Client: Which surface does my nanobody cover on its target, a DUF1902 domain-containing protein from Pseudohalocynthiibacter aestuariivivens?

Target: MKNRLINITATWDGKTGIWVATSTDVQGLAIEAERPEDLESKAETAIANLLGLSDAEALDVIIRFQWIA

Starting nanobody: QVQLVESGGGSVQAGGSLRLSCAASGTTLSTAIVGWFRQAPGKEREGVAALRARTGATYYADSVKGRFTVSLDNAKNTVYLQMNSLKPEDTALYYCAALIWTPEPGGISTYRAYWGQGTQVTVSA

Predicted complex (target, then binder):
Amino acid sequence: MKNRLINITATWDGKTGIWVATSTDVQGLAIEAERPEDLESKAETAIANLLGLSDAEALDVIIRFQWIA
Amino acid sequence: QVQLVESGGGSVQAGGSLRLSCAASGTTLSTAIVGWFRQAPGKEREGVAALRARTGATYYADSVKGRFTVSLDNAKNTVYLQMNSLKPEDTALYYCAALIWTPEPGGISTYRAYWGQGTQVTVSA
Repeated sequence: MKNRLINITATWDGKTGIWVATSTDVQGLAIEAERPEDLESKAETAIANLLGLSDAEALDVIIRFQWIA
Repeated sequence: QVQLVESGGGSVQAGGSLRLSCAASGTTLSTAIVGWFRQAPGKEREGVAALRARTGATYYADSVKGRFTVSLDNAKNTVYLQMNSLKPEDTALYYCAALIWTPEPGGISTYRAYWGQGTQVTVSA
């Protein structure tokens, strides 16, 4: 089984009170949310769309968030 | 430790019914995407049915629409596949899978699929 690892860095922006996700692995990723759970949910959808993944292909992807406050 | 355990497989004659169960431990399925897959000998694994737990949205392969129903019991942390009107071509090893976010040490969370070991379904003519 071959897994594709997508690393995401989630950084807390204390000025705006939001989490901002960036990644060198996914071109065009631009998501933010006030709560970690919402950022995670947005990432599921955004990465599948940006990489053009079918539901079956998404099963071989691992998304790893590193949270930096 | 996340673990998915399937049960409910067996042998049945064409036209019969079976209900597969997939019990999860080490996590909850209430926010997961859960699905059933199958693999017959010499064939690629294929998706059969899936459910997005947050919304209740479902998907079914064309070959099983109207015959199979996926559902989730949050209280039992178990996803089901009700299989009716079974055909010999439904014979396969059936797997449960779940896409789940899990927290890890060091300020990390990970989204990935977890798989059960499978349960055999055999449908005789």

Consultant: It covers an acidic helix bearing the target's Glu40 and Glu44, a nearby Leu59, and the strand from Val61 to Trp67. The nanobody's CDR3 loop pairs with that strand, backbone to backbone. Numbering is sequential along each chain, without an antibody scheme. All structures and binding effects here are computed; none is measured.

Client: Is the A113P variant expected to keep, gain or lose binding?

Consultant: It is likely to lose binding. In CDR3, proline touches the target's Leu59 as alanine does, and the binder's Tyr111 even gains a hydrogen bond to Glu44. The contacts leave the loss unexplained, though proline may constrain the backbone awkwardly.

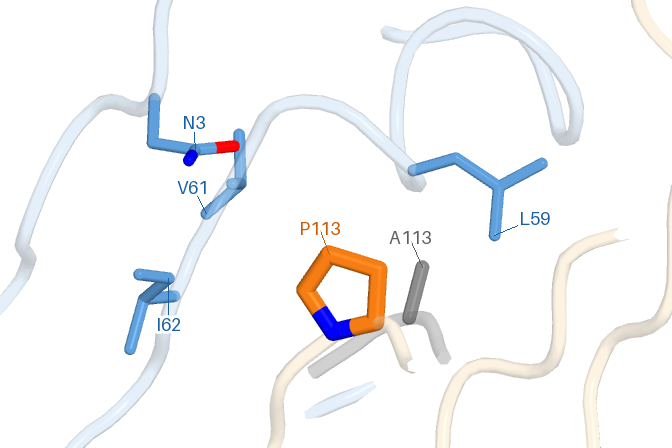
A113P near the target's Asn3, Leu59, Val61 and Ile62, with the old side chain gray, the new one orange and target residues blue. Throughout, dashed lines are the polar contacts of just the one model drawn; the text counts only contacts that most of the models share.

Client: Can I order R54K without worrying about predicted binding?

Consultant: Yes, it should hold about steady. Arg54 in CDR2 only grazes the target's Ser41, while lysine hydrogen-bonds to it. Both are long and positive, and the new bond brings no evident advantage, so the starting design remains the current lead.

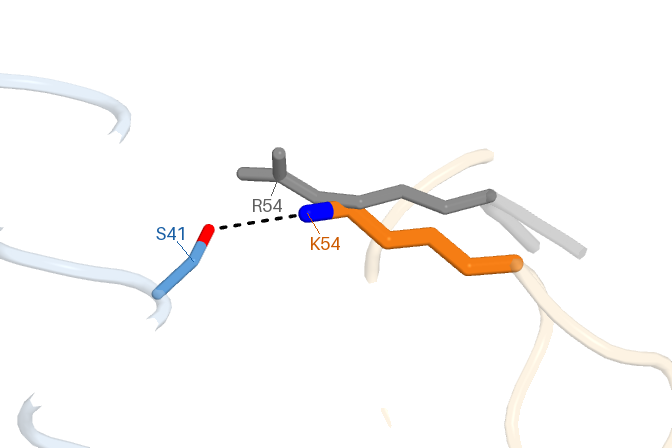
R54K beside the target's Ser41.

Client: What happens to predicted binding in the R112L variant?

Consultant: It likely falls sharply. Arg112 in CDR3 rests against the target's Ile62, which might seem to suit leucine. However, the variant cannot be placed reliably on the target, so I cannot say which contacts change.

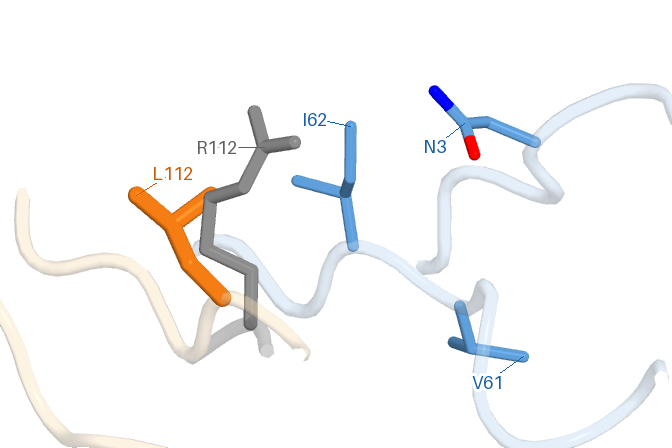
R112L near the target's Asn3, Val61 and Ile62.

Client: Does the Y111R variant retain less predicted affinity than the current lead?

Consultant: No, it is predicted to hold more. Like tyrosine, arginine at this CDR3 position lies against the target's Glu44 and Ile63 and keeps the backbone bond to Ile63. It adds a salt bridge to Glu44 and hydrogen bonds to the backbone of Ala58 and Val61, so its branched, positive tip probably suits this site. The binder's Arg54 also gains a bond to the Glu37 backbone, and its Gly106 one to Gln66. This variant becomes the current lead.

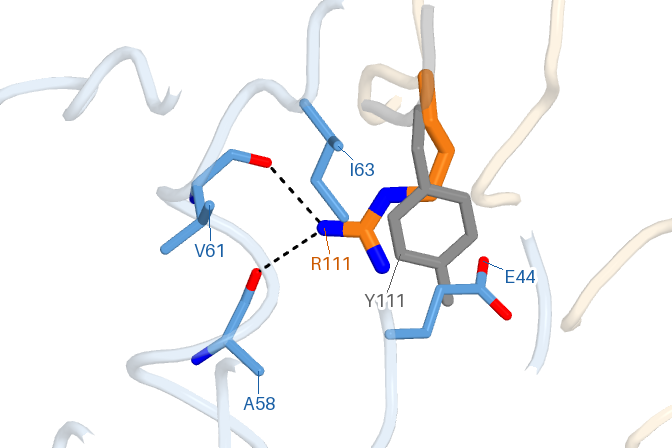
Y111R among the target's Glu44, Ala58, Val61 and Ile63.

Client: Is the S109H variant modelled to bind more tightly than that lead?

Consultant: No, less tightly. Ser109 in CDR3 hydrogen-bonds to the target's Glu40 and Trp67 and pairs with the Phe65 backbone. Histidine keeps the Glu40 and Phe65 bonds but merely leans on Trp67, and the new bonds from the binder's Arg54 and Gly106 disappear. The ring may be too bulky to serve both of serine's side-chain partners.

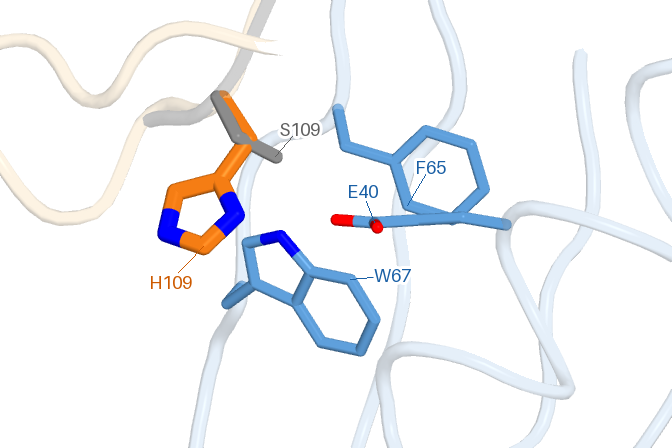
S109H with the target's Glu40, Phe65 and Trp67.

Client: Can S109M be regarded as beneficial for predicted engagement?

Consultant: No, it is predicted to be strongly detrimental. Methionine keeps the Phe65 backbone bond and touches Trp67, but loses the hydrogen bonds to both Glu40 and Trp67. At the target's Gln66, a contact from Ile108 appears and the bond from Gly106 goes. Nonpolar contact seems a poor substitute for serine's bonds.

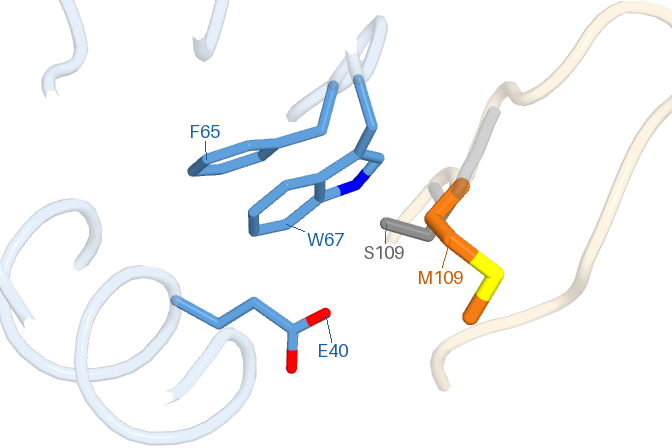
S109M against the target's Glu40, Phe65 and Trp67.

Client: Would you expect the I100A variant to keep, gain or lose binding?

Consultant: It is likely to gain binding. Neither residue at this CDR3 position touches the target steadily, and the binder's Arg111 actually loses its salt bridge to Glu44. The contacts do not explain the gain; perhaps a smaller side chain lets the loop settle better. The current lead now carries Y111R/I100A.

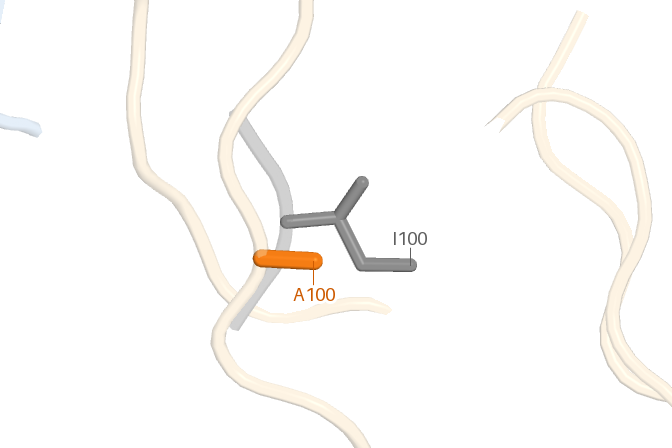
I100A, with no target residue close enough to be drawn.

Client: Can I order R112I and expect binding to be safe?

Consultant: No, binding likely drops a long way. Isoleucine still touches the target's Ile62, so that contact alone is not enough. Given the leucine result too, I infer that arginine's length or charge matters, although it shows no salt bridge to the target.

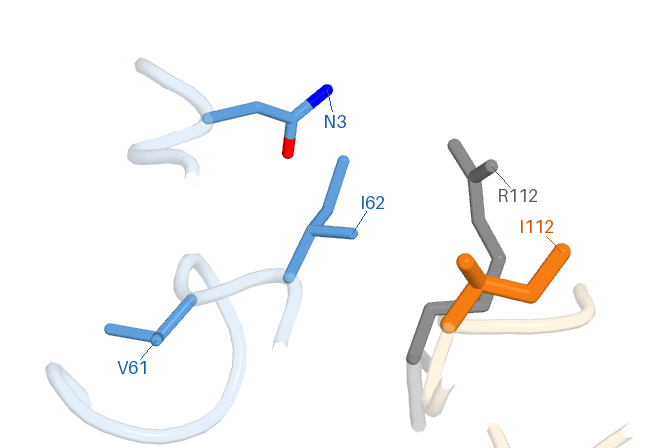
R112I near the target's Asn3, Val61 and Ile62.

Client: What do the predictions say happens to binding in the L99I variant?

Consultant: It likely goes down. Both isomers, near the start of CDR3, contact the target's Leu59, and the binder's Arg111 even regains its Glu44 salt bridge. The contacts give no clear cause, but isoleucine branches closer to the backbone and may fit less comfortably.

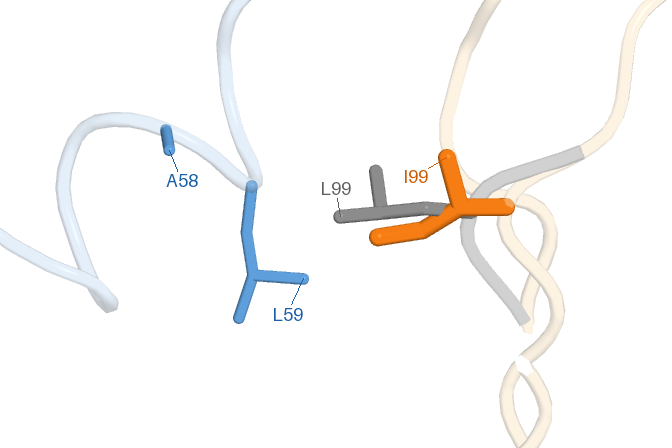
L99I beside the target's Ala58 and Leu59.

Client: Does the S109L variant retain less computed affinity than the current lead?

Consultant: Yes, it is predicted to retain far less. No dependable bound arrangement emerges, so its contacts are unknown. Leucine's side chain cannot make serine's hydrogen bonds to the target's Glu40 and Trp67, which is a plausible cause.

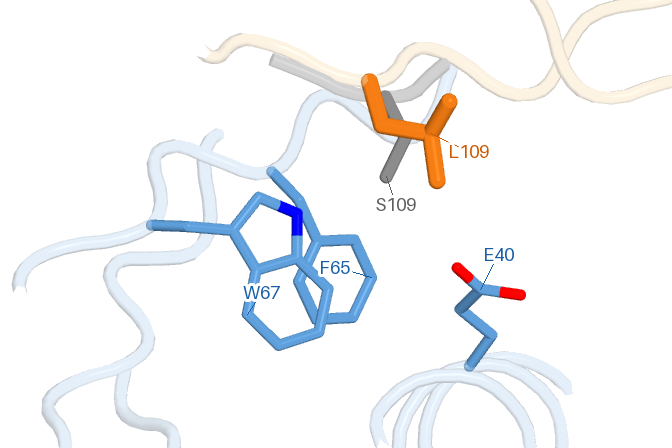
S109L near the target's Glu40, Phe65 and Trp67.

Client: Is the R111K variant predicted to bind more tightly than the current lead?

Consultant: No, less tightly. Lysine keeps arginine's contacts with the target's Glu44 and Ile63 and forms a salt bridge to Glu44, while the binder's Leu99 loses touch with Leu59. Positive charge alone seems insufficient, and arginine's broad, flat tip may fit better.

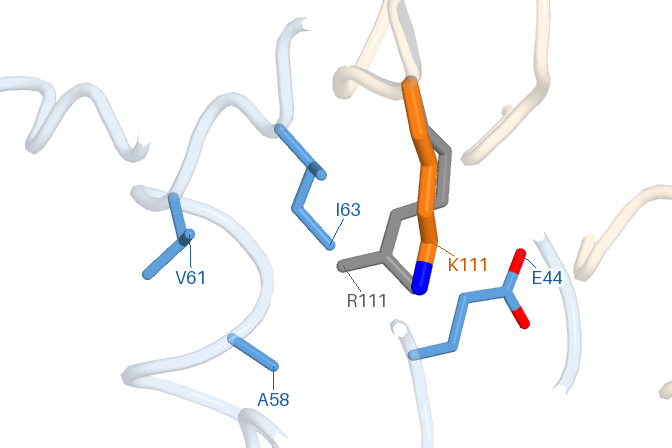
R111K among the target's Glu44, Ala58, Val61 and Ile63.

Client: Can T110A be counted as beneficial in the predictions?

Consultant: No, it is predicted to be detrimental. Thr110 in CDR3 only brushes the target's Ile62, Ile63 and Arg64. Alanine gives up the Ile62 contact, while the binder's Ile108 picks up Gln66. Such light contacts explain little, but threonine favors extended backbones and may support the strand pairing.

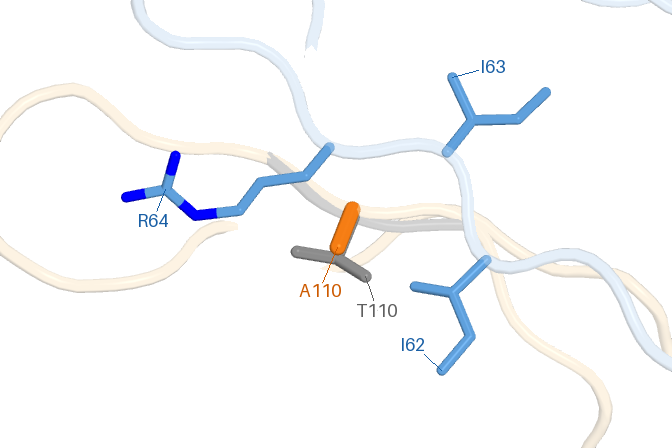
T110A alongside the target's Ile62, Ile63 and Arg64.

Client: Is the R54H variant likely to keep, gain or lose binding?

Consultant: It is likely to lose binding. In the current lead, Arg54 lies against the target's Ser41. Histidine makes no lasting contact, although the binder's Arg111 recovers its Glu44 salt bridge. Since lysine is tolerated, reach or positive charge probably helps beside this acidic helix.

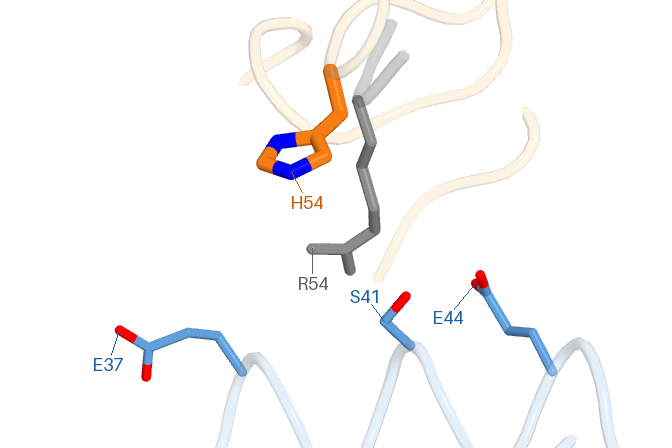
R54H near the target's Glu37, Ser41 and Glu44.

Client: Can I order S109G without fearing for predicted binding?

Consultant: No, it likely drops steeply. Glycine preserves the backbone bond to the target's Phe65 but loses the bonds to Glu40 and Trp67. Bulk cannot be the problem here, which points to serine's hydroxyl, though added flexibility may also cost something.

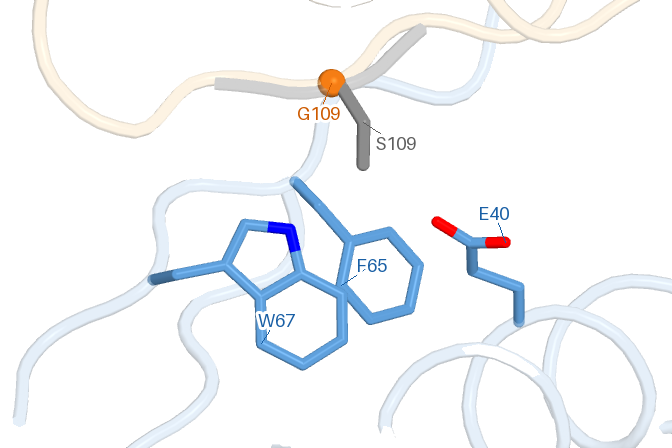
S109G with the target's Glu40, Phe65 and Trp67.

Client: What happens to modelled binding in the R111G variant?

Consultant: It likely goes down. The backbone bond to the target's Ile63 survives, but the side-chain contacts with Glu44 and Ile63 vanish. The binder's Leu99 shifts from Leu59 to Glu44, its Ile33 also meets Glu44, and its Phe37 reaches Ala56. These neighbors apparently cannot make up for the missing arginine.

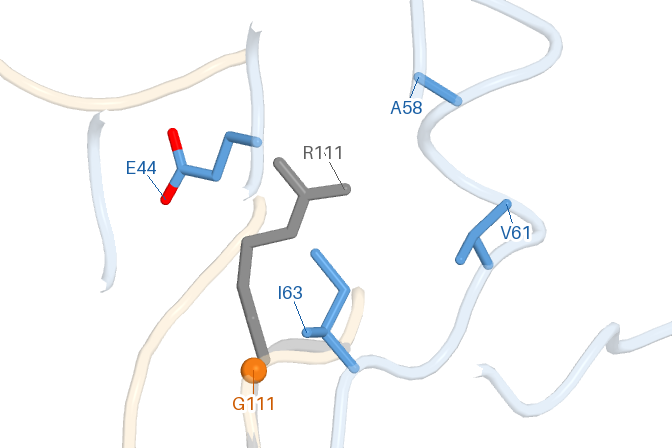
R111G among the target's Glu44, Ala58, Val61 and Ile63.

Client: Does the I108L variant retain less predicted affinity than the current lead?

Consultant: Yes, it is expected to retain much less. Ile108 in CDR3 sits against the target's Arg64. Leucine contacts Gln66 instead, and the binder's Gly106 loses its bond to that residue. Isoleucine's branching next to the backbone may hold this stretch in shape and direct the side chain toward Arg64.

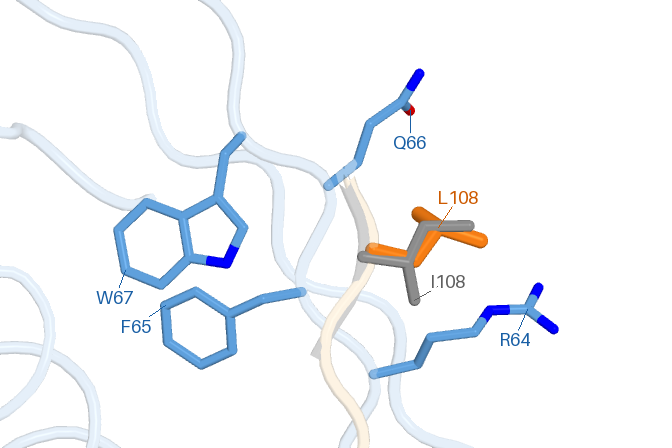
I108L along the target's Arg64, Phe65, Gln66 and Trp67.

Client: Does the S109T variant bind more tightly than the current lead, as modelled?

Consultant: No, it is predicted to bind about as tightly. Threonine keeps the bonds to the target's Glu40 and Trp67 and the backbone pairing with Phe65. That supports the need for a small side chain with a hydroxyl. With no gain, the current lead keeps serine.

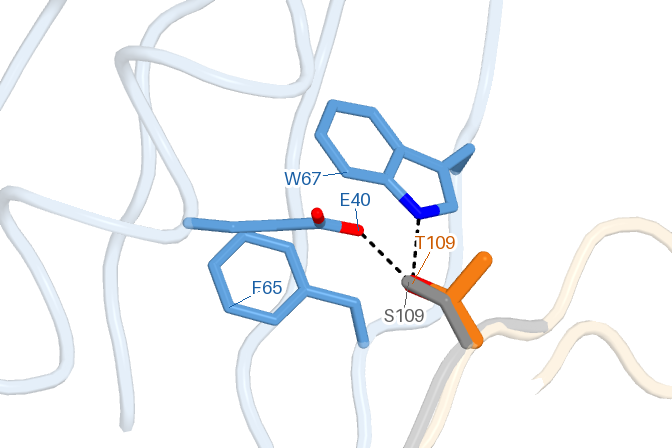
S109T with the target's Glu40, Phe65 and Trp67.

Client: Can G106P be regarded as beneficial for predicted engagement?

Consultant: No, it is predicted to be detrimental. The backbone of Gly106 in CDR3 hydrogen-bonds to the target's Gln66. Proline has no stable contact, although the binder's Ile108 now touches Gln66. Its rigid ring and lack of an amide hydrogen may rule out the arrangement glycine allows.

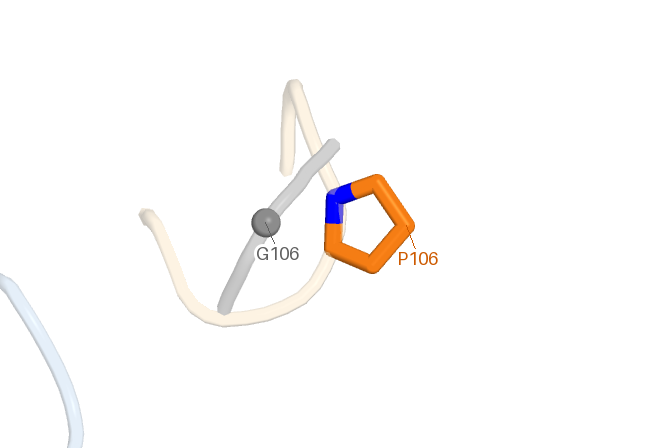
G106P, with no target residue near enough to be drawn.

Client: Which design comes out best overall?

Consultant: The Y111R/I100A variant. It is predicted to bind far better than the starting design, with moderate confidence in its modelled interface.

Final nanobody: QVQLVESGGGSVQAGGSLRLSCAASGTTLSTAIVGWFRQAPGKEREGVAALRARTGATYYADSVKGRFTVSLDNAKNTVYLQMNSLKPEDTALYYCAALAWTPEPGGISTRRAYWGQGTQVTVSA

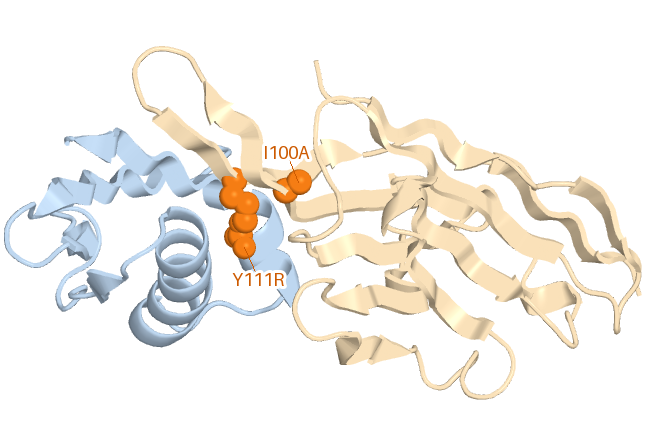
The whole final complex, with the target pale blue, the binder pale orange and side chains that differ from the start as orange spheres.

Client: What does this target want from a binder?

Consultant: The predictions favor a CDR3 that pairs with the target's strand, with binder positions 107, 109 and 111 bonding to the backbone of Trp67, Phe65 and Ile63. Position 109 needs serine or threonine to engage Glu40 and Trp67. Position 111 does best with arginine against Glu44 and Ile63, although a salt bridge there does not itself ensure a gain.

Around these, they favor the binder's Ile108 against Arg64, Arg112 against Ile62, Leu99 against Leu59, and Gly106 bonding to Gln66. Threonine suits position 110, alanine suits 100, and arginine or lysine suits 54. The binder's Trp101 spans Glu40, Glu44, Ile63 and Phe65, and its framework Phe37 meets Leu59, but neither is tested by mutation.

The predictions argue against losing the hydroxyl at 109, putting leucine or isoleucine at 112, and introducing proline at 106 or 113. Even exchanging leucine and isoleucine at 99 or 108 lowers predicted binding, so shape appears to matter as well as chemical class.